# Reading a Helical, Histidine-Rich Surface: An Antibody Fv Case Study

The target is a bacterial hemerythrin-like domain-containing protein, possibly one domain of a longer chain. Its site is a patch of helix surface that poses a mixed chemical problem. Histidines (H17, H42) lie among greasy side chains (L20, M41, F45, V46), while acids (D49, E84, E91) and a lysine (K47) add charge of both signs. A binder has to cover the greasy part without leaving the charged and polar groups unanswered.

Target sequence: MKFTIPLPLQHEHEALHEELRLATQAEGEVGEAAKTLAQLMHPHFVKEDQFALPPLGLLAALARGEWSAEMAEVLTLTDQLEAELPQMLAEHKAIVAALNTLRDAAARTGRSDIVTFAEALTEHARTEEEVMYPAAVLVGQVVRQRLSPRAPTAE

The binder is an antibody Fv, made of a heavy chain (VH) and a light chain (VL). Residues are numbered sequentially along each chain, not by an antibody scheme.

Starting design: VH: QVQLQESGPGLVKPSETLSLTCSVSGGSDKYDSNTWIRQPPGKGLEWVGYITWDWLENYNPSLKSRITISVAPSKNHFSLELTSMTAADTAVYYCARFPEYPPSPKYYWGQGTLVTVSS VL: DIVMTQSPVSLPVTPGEPASISCNSSQSLLDSSGYNDLDWYLQKPGQSPKLMIYLASNRGFGVPDRFSGSGSGTDFTLKISRVEAEDVGVYYCMQRVQPPWTFGPGTRVDIK

Structure prediction before any mutation:
């Protein structure tokens, strides 16, 4: 079974990717700050697309009480997210620092469009930490509990 | 089965632009870097640059003002343009796709195409 | 830029004997996920490079288990426990931890 990121999140990520690409083409300190940010963002985006966010594709079905045996395959992704989460949070700290540099450079040069982008991506990272990653971890917990319908009778 | 094949001219005049295409068959791995690497005859390997699925571009600083790499995901092709060619640019040019994450042995190289810059 | 060096430059070998190639980097190759982004390639005349080892220690597809990679940070080693005739060629290490991606200068392995 393949797991897909919910469409609204896909659209938001696509928009952020495009805004980042455009920011890297700016001249001077803004473009250099955006390129530094892009180097940090790329490996982080790969992790999100590969394992961190696809479990969220099960939220609606699980909330409706739907279940299929193929959903158990999501545990490969959610276990990987749990293992990687400390590092992904550290990556967010580095990304937010680079966003601060970009925002400040953009403000100094009158690029209000890039200031807005930097603020939007900072808030997106916070939403991932407070909502999306926890929700993905909970998807795995719900699925695992359904695979273990009772406590062991003896040890 | 994924296969990569370079195509383009084998001979380029000095000061002209090299244009190469890498055709990818057997599926498109969304997360692979679309990479160009070159090797002058009898010498070592030199990374030219890449473009990723999320449009991150990285180019060799020694060449970067002359390089354009692009990808056409819907057609499973990616390309290299290298402007202002000189004799120093004579090399075998390889296209490649390298996995990003998770760890994977799925490294794919083209067969390479010799490009000669002839005065 | 991360400078990659290799030793020896040339390694004559006798079939059946072990061989060892060193690769050193000017900076750590450890990435943010804890992997060492160091790959080893074998290139035979007229061929594209073939992946032998990825991420310092993992064998590529179809690579015999007589090949092993080890090391971390800045110091890496490729070992062949028993060299065979098909193992001759030029071995390159490559870092992919940060652009520009860089290769070592190569080690030529030939039958003595």
């Amino acid at each position: 079974m393949k797991f897909t990121i919910p469409l609204p999140l896909q659209h938001e990520h696509e928009a952020l990717h495009e805004e980042l690409r455009l920011a890297t083409q700016a001249e001077g300190e803004v473009g250099e700050a955006a390129k530094t940010l892009a180097q940090l963002m790329h490996p982080h985006f790969v992790k999100e697309d590969q394992f961190a966010l696809p479990p969220l594709g099960l939220l609606a079905a699980l909330a409706r009480g739907e279940w299929s045996a193929e959903m158990a395959e999501v545990l490969t992704l959610t276990d990987q997210l749990e293992a990687e989460l400390p590092q992904m949070l550290a990556e967010h700290k580095a990304i937010v620092a680079a966003l601060n540099t970009l925002r400040d450079a953009a403000a100094r040069t009158g690029r209000s469009d890039i200031v807005t982008f930097a603020e939007a991506l900072t808030e997106h990272a916070r939403t991932e930490e407070e909502v999306m990653y926890p929700a993905a971890v909970l998807v795995g917990q719900v699925v695992r509990q359904r695979l273990s319908p009772r406590a062991p009778t003896a040890e | 089965q994924v296969q990569l094949q370079e195509s383009g001219p084998g001979l380029v005049k000095p000061s002209e632009t090299l244009s190469l295409t890498c055709s990818v068959s057997g599926g498109s791995d969304k997360y692979d870097s679309n990479t160009w690497i070159r090797q002058p005859p009898g010498k070592g390997l030199e990374w030219v640059g890449y473009i990723t699925w999320d449009w991150l571009e990285n180019y060799n600083p020694s060449l970067k003002s002359r390089i354009t790499i692009s990808v056409a995901p819907s057609k499973n092709h990616f390309s290299l343009e290298l402007t202002s060619m000189t004799a120093a640019d004579t090399a075998v040019y390889y296209c490649a796709r390298f996995p990003e994450y998770p760890p994977s042995p799925k490294y794919y190289w083209g067969q390479g195409t010799l490009v000669t810059v002839s005065s | 830029d991360i400078v990659m060096t290799q030793s020896p430059v040339s390694l004559p070998v006798t079939p059946g004997e072990p061989a060892s190639i060193s690769c050193n980097s000017s900076q750590s190759l450890l990435d943010s996920s804890g992997y060492n982004d160091l790959d080893w390639y074998l290139q035979k005349p007229g061929q594209s490079p073939k992946l032998m080892i990825y991420l310092a220690s993992n064998r590529g597809f179809g690579v015999p288990d007589r090949f092993s990679g080890s090391g971390s940070g800045t110091d890496f080693t490729l070992k062949i426990s028993r060299v065979e005739a098909e193992d001759v060629g030029v071995y390159y290490c490559m870092q992919r931890v940060q652009p520009p991606w860089t290769f070592g200068p190569g080690t030529r392995v030939d039958i003595k």

Every structure and outcome here is computed; no experiment has tested any of these effects. Each candidate is compared with the best design so far, and its edits are carried forward only if it is predicted to do better.

## 1. VH E57→Q with VL W101→Q

Predicted affinity for the VH E57→Q, VL W101→Q variant goes up, and both edits are carried forward. In CDR-H2, E57 has no steady contact with the target, whereas the backbone of Q57 hydrogen-bonds to target Q39. In CDR-L3, position 101 touches nothing before or after. Nearby, VH W53 gains packing on M41 and F45, while VH D54 loses its contacts with H17 and H42. Removing a negative charge from CDR-H2 may help, but the pair cannot be separated.

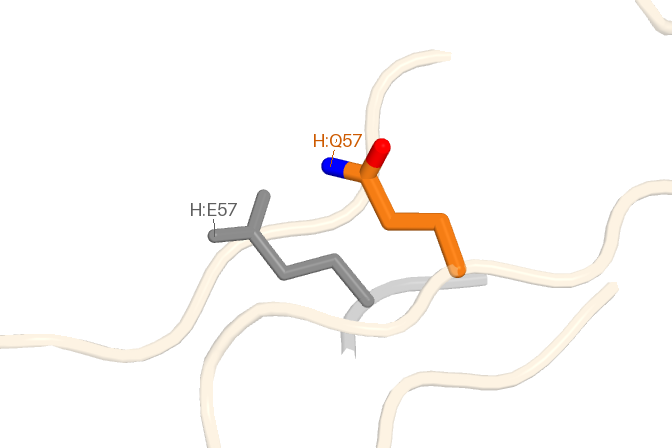
VH E57→Q, with the old side chain in gray and the new one in orange; no target residue, which would be blue, is close enough to be drawn. In every panel, a dashed line is a polar contact in that particular model; the text follows the consensus of the predictions, so the two can differ.

## 2. VH L56→V with VL S33→Y

Our model suggests that VH L56→V together with VL S33→Y hinders recognition of the target, so the best design so far stands. In CDR-H2, L56 packs on A38, Q39 and H42; V56 keeps only H42. In CDR-L1, S33 gives up a hydrogen bond to E84, and Y33 packs on P43, V46 and K47 instead. VH W53 also loses H17, M41 and H42. Valine's smaller side chain probably covers less of the helix, though either edit could be responsible.

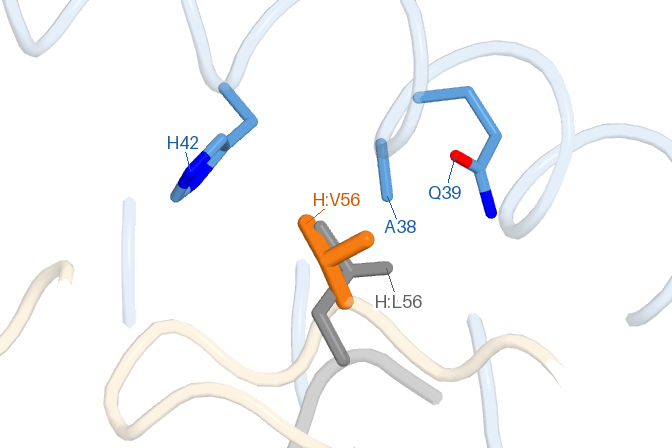
VH L56→V beside target residues A38, Q39 and H42.

## 3. VH N58→S

For the VH N58→S variant, predicted target affinity is much lower than for the best design so far, which is kept. N58, in CDR-H2, hydrogen-bonds to target Q39. With serine there, the model no longer settles on a reliable complex, so no new contacts can be read. Serine is polar too, but shorter, and it may fail to reach Q39.

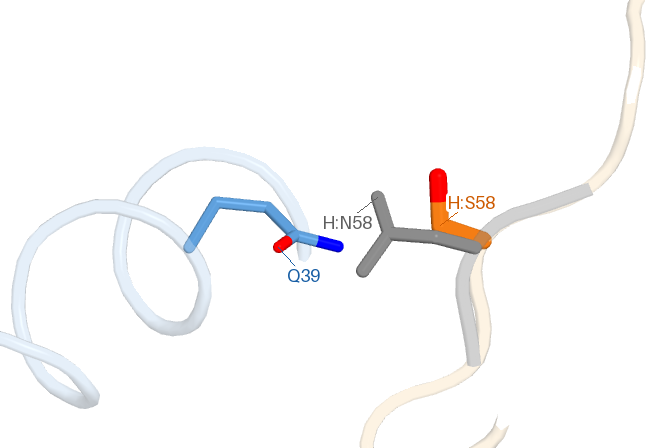
VH N58→S laid onto the earlier design's pose, with target residue Q39.

## 4. VH T52→N with VH Y101→K

Predicted affinity for the VH T52→N, Y101→K variant goes up, and both edits are carried forward. In CDR-H2, residue 52 packs on H42 as either threonine or asparagine. The larger change is in CDR-H3: Y101 packs on V46, Q50 and F51, whereas K101 packs on D49 and forms a salt bridge with it. VH Y31 loses its packing on H42. A positive side chain plausibly suits the acidic D49, although T52→N may also contribute.

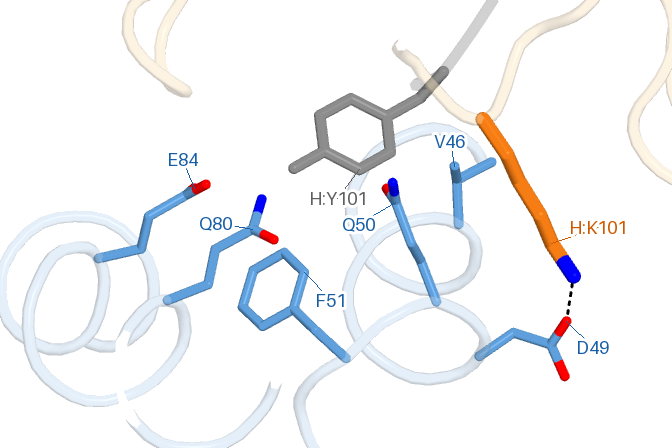
VH Y101→K near target residues V46, D49, Q50, F51, Q80 and E84.

## 5. VH Y31→S, N52→P, K101→Y and S104→D

Our model suggests that combining VH Y31→S, N52→P, K101→Y and S104→D strongly hinders recognition of the target; none is kept. In the best design so far, Y31 (CDR-H1) packs on F45, V46 and D49, N52 packs on H42, and K101 holds its salt bridge with D49. S104, in CDR-H3, has no steady contact. The edited complex has no dependable predicted arrangement. Losing an aromatic ring and a positive charge together could explain this, but the four edits cannot be ranked.

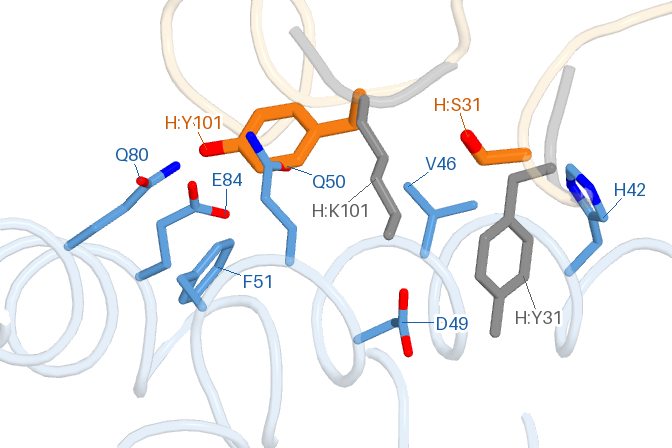
VH K101→Y and Y31→S laid onto the earlier design's pose, with target residues H42, V46, D49, Q50, F51, Q80 and E84.

## 6. VL S33→A

For the VL S33→A variant, predicted target affinity is lower than for the best design so far, which remains in place. S33, in CDR-L1, hydrogen-bonds to target E84. A33 makes only marginal contact with K47 and E84. This edit stands alone, and the likely reason is simple: alanine lacks the hydroxyl group that serine can offer to an acid.

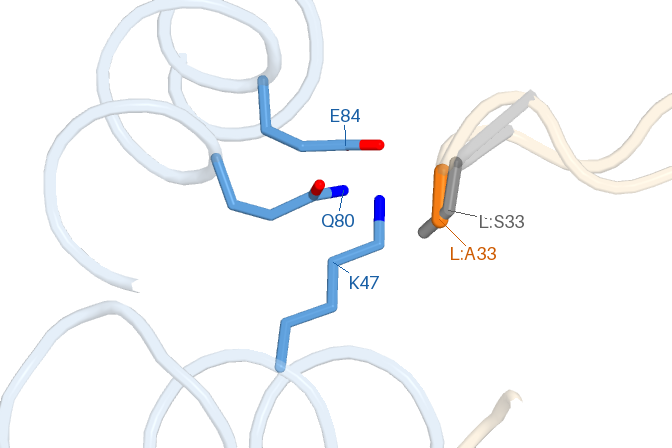
VL S33→A beside target residues K47, Q80 and E84.

## 7. VH N34→D with VH P103→K

Predicted affinity for the VH N34→D, P103→K variant goes down sharply, and neither edit is kept. Neither N34, in CDR-H1, nor P103, in CDR-H3, has a steady contact with the target beforehand. Afterward, the predicted complex is too uncertain to interpret. The contacts do not explain the drop.

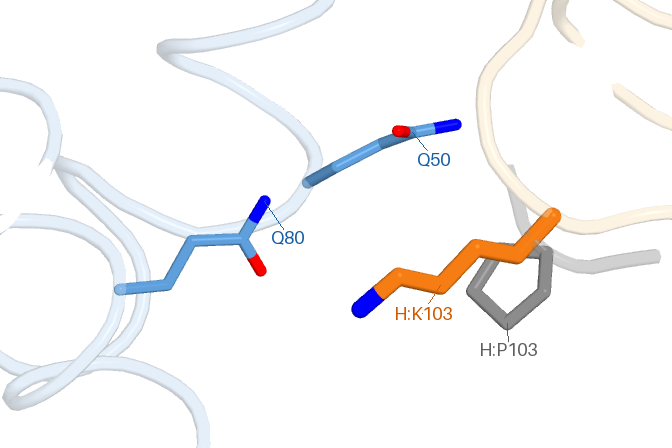
VH P103→K with target residues Q50 and Q80.

## 8. VH Y31→S, N52→P and K101→L with VL S32→T

Our model suggests that VH Y31→S, N52→P and K101→L, joined by VL S32→T, strongly hinder recognition of the target, and the best design so far is unchanged. Beforehand, Y31 packs on F45, V46 and D49, N52 on H42, and K101 is paired with D49. VL S32, in CDR-L1, hydrogen-bonds to K47 and packs on Q87. Once edited, the model finds no trustworthy placement. Leucine cannot replace lysine's charge opposite D49, but that is only one of four changes.

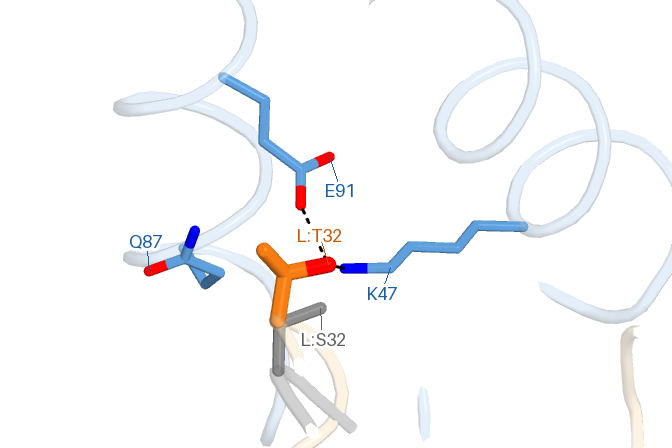
VL S32→T near target residues K47, Q87 and E91.

## 9. VH N34→D, D54→G and P103→K with VL Y35→N

For the variant carrying VH N34→D, D54→G and P103→K with VL Y35→N, predicted target affinity is higher than for the best design so far, and all four edits are carried forward. The three VH positions have no steady target contact before or after. VL Y35, in CDR-L1, only grazes Q80, and N35 does not touch the target steadily. VH L56 loses its packing on H42. These contacts offer no clear reason for the gain. N34→D and P103→K did badly as a pair, so their effect appears to depend on the accompanying edits.

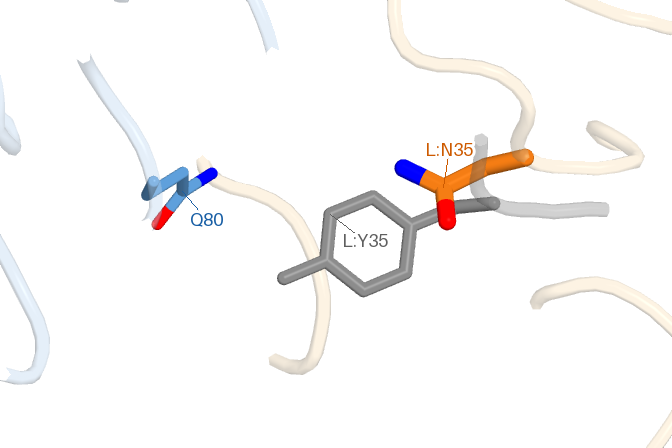
VL Y35→N with target residue Q80.

## 10. VH Y31→L with VH L56→Y

Predicted affinity for the VH Y31→L, L56→Y variant goes down sharply, and both edits are dropped. Y31 packs on F45, V46 and D49, and its side chain hydrogen-bonds to D49 and to the backbone of F45. L56 packs on A38 and Q39. No reliable pose follows the exchange. Leucine can be greasy at position 31 but cannot form tyrosine's side-chain hydrogen bonds; the bulkier Y56 may do harm as well.

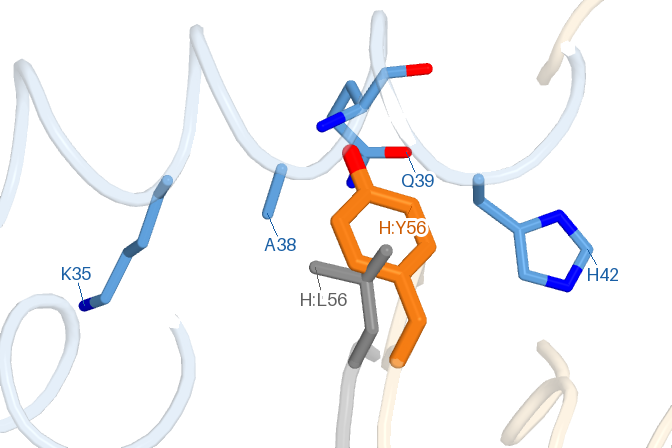
VH L56→Y laid onto the earlier design's pose, with target residues K35, A38, Q39 and H42.

## 11. VH N52→Y and W53→L with VL S32→K and S33→W

Our model suggests that VH N52→Y and W53→L with VL S32→K and S33→W strongly hinder recognition of the target, so nothing is carried forward. W53, in CDR-H2, packs broadly on H17, L20, M41, H42 and F45, and N52 packs on H42. On VL, S32 hydrogen-bonds to K47 and E91 and packs on Q87, while S33 hydrogen-bonds to E84. The edited design yields no clear pose. Leucine offers less surface than tryptophan, but the four effects stay entangled.

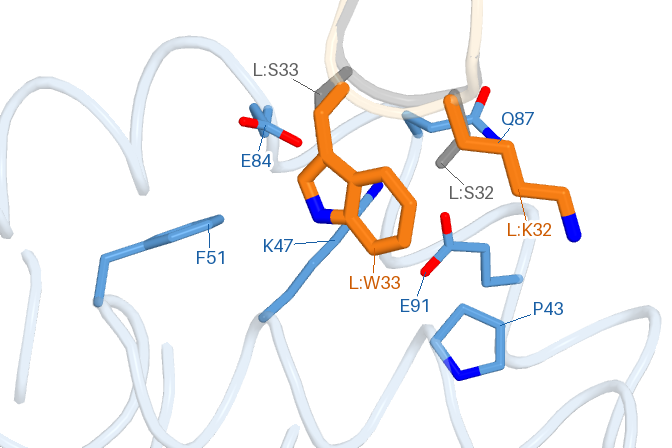
VL S32→K and S33→W laid onto the earlier design's pose, with target residues P43, K47, F51, E84, Q87 and E91.

## 12. VH P105→A

For the VH P105→A variant, predicted target affinity is higher than for the best design so far, and the edit is carried forward. Residue 105, in CDR-H3, has no steady target contact as proline or alanine. Elsewhere in the loop, K101 gains packing on V46 and D49, while E100 loses H42 and P102 loses Q50. With contacts both gained and lost, the cause remains unclear.

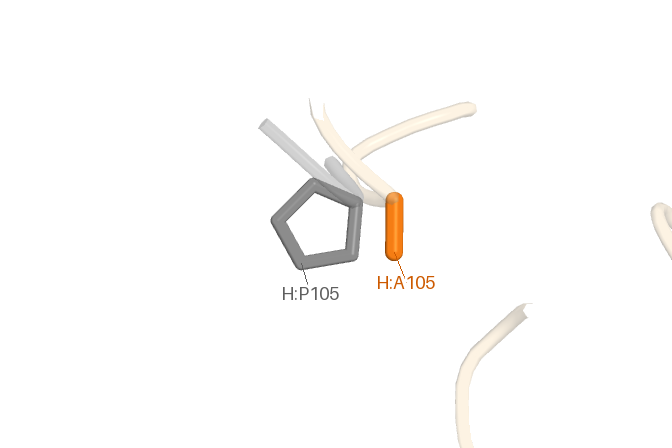
VH P105→A; no target residue is close enough to be drawn.

## 13. VH L56→I

Predicted affinity for the VH L56→I variant goes down sharply, and leucine stays. L56 packs on A38 and Q39; I56 packs on H42 instead. The backbone of Q57 gains a hydrogen bond to Q39, but Y31 loses its packing on H42 and F45 and its side-chain hydrogen bond to the backbone of F45. Isoleucine is just as greasy and about the same size, so the side chain's shape seems to matter here.

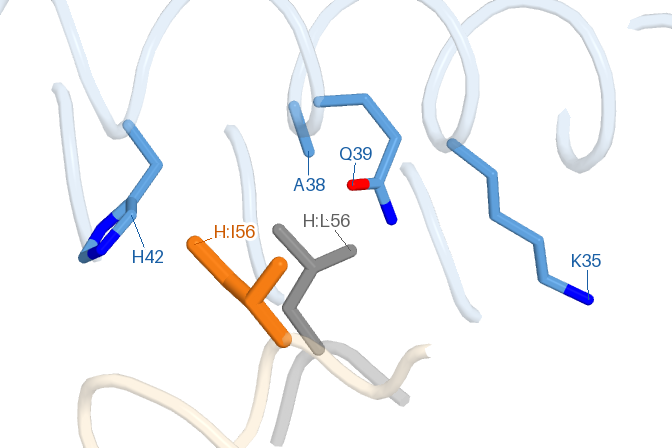
VH L56→I beside target residues K35, A38, Q39 and H42.

## 14. VH Q57→E with VH K101→Y

Our model suggests that VH Q57→E with K101→Y strongly hinders recognition of the target, and the best design so far stands. Residue 57 makes only a faint contact with Q39 in either form. K101 packs on V46, D49 and Q50; Y101 packs on V46, Q50 and F51 and hydrogen-bonds to Q80, but leaves D49. VH Y31 loses H42 and its hydrogen bond to the backbone of F45. Giving up positive charge near D49 is a plausible cause, though Q57→E also adds negative charge.

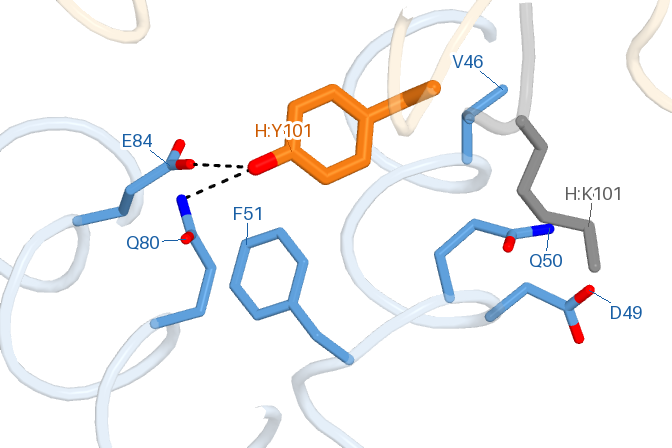
VH K101→Y near target residues V46, D49, Q50, F51, Q80 and E84.

## 15. VH N52→D with VL S32→T

For the VH N52→D, VL S32→T variant, predicted target affinity is much lower than for the best design so far, which is retained. Yet D52 still packs on H42, and T32 still hydrogen-bonds to K47 and E91 and packs on Q87. The listed contacts therefore do not account for the loss, nor show which edit causes it.

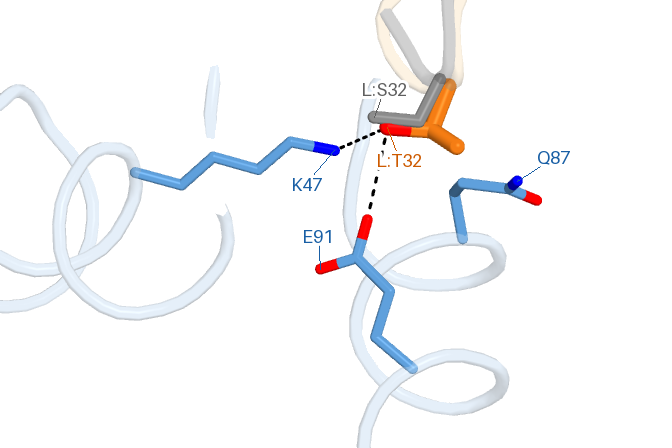
VL S32→T with target residues K47, Q87 and E91.

## 16. VH K30→N

Predicted affinity for the VH K30→N variant goes down sharply, and lysine is kept. K30, in CDR-H1, forms a salt bridge with target D49; N30 has no steady contact. N52 gains a hydrogen bond to H42, but Y31 loses its hydrogen bond to the backbone of F45, and K101 no longer packs on D49. The neutral asparagine cannot replace lysine's charge, which is the likeliest reason.

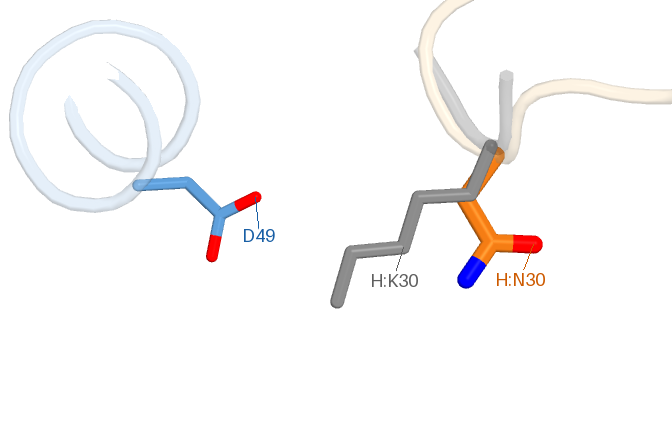
VH K30→N with target residue D49.

## The design that emerges

The overall best is the candidate that adds VH P105→A to the earlier gains. It is predicted to be far better than the starting design.

Final design: VH: QVQLQESGPGLVKPSETLSLTCSVSGGSDKYDSDTWIRQPPGKGLEWVGYINWGWLQNYNPSLKSRITISVAPSKNHFSLELTSMTAADTAVYYCARFPEKPKSAKYYWGQGTLVTVSS VL: DIVMTQSPVSLPVTPGEPASISCNSSQSLLDSSGNNDLDWYLQKPGQSPKLMIYLASNRGFGVPDRFSGSGSGTDFTLKISRVEAEDVGVYYCMQRVQPPQTFGPGTRVDIK

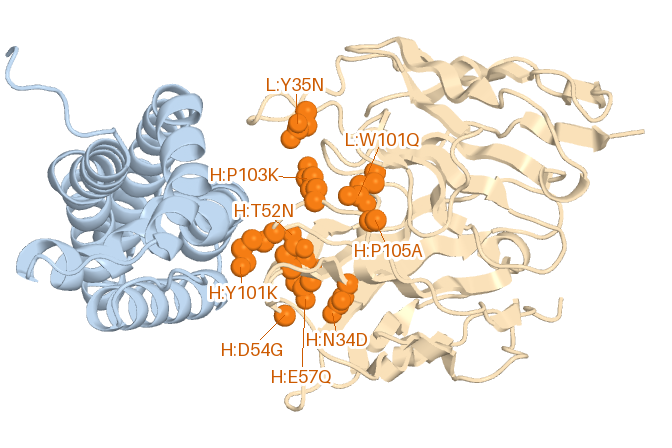
The whole final complex, with the target in pale blue, the binder in pale orange, and side chains that differ from the start as orange spheres.

## What this target wants from a binder

The clearest lessons come from edits made alone. The predictions favor a positive side chain at VH 30, facing D49; asparagine at VH 58, hydrogen-bonded to Q39; leucine at VH 56, against A38 and Q39; and a small hydroxyl-bearing serine at VL 33, facing E84. Isoleucine at VH 56 does badly alone, and valine and tyrosine do badly in combinations.

Other preferences are less certain because edits came together. Tyrosine at VH 31 combines packing with hydrogen bonding, and every candidate replacing it with serine or leucine does badly. Lysine at VH 101 arrives with a predicted gain, and candidates replacing it with tyrosine or leucine fall back. Broad aromatic packing by VH W53 also looks worth keeping. Asparagine at VH 52 and serine at VL 32 are sensible defaults, though no edit there was isolated. VH W55 packs on H17, L20, R21, T24 and A38 in the final model, but was never varied.

The predictions advise against removing positive charge near D49, trimming or reshaping the leucine at VH 56, or losing the polar groups that answer Q39 and E84. They also counsel caution away from the interface: VH N34→D and P103→K fare badly as a pair but sit within a better design when joined by VH D54→G and VL Y35→N. A residue without a target contact is not necessarily free to change, and an edit's value can depend on its companions.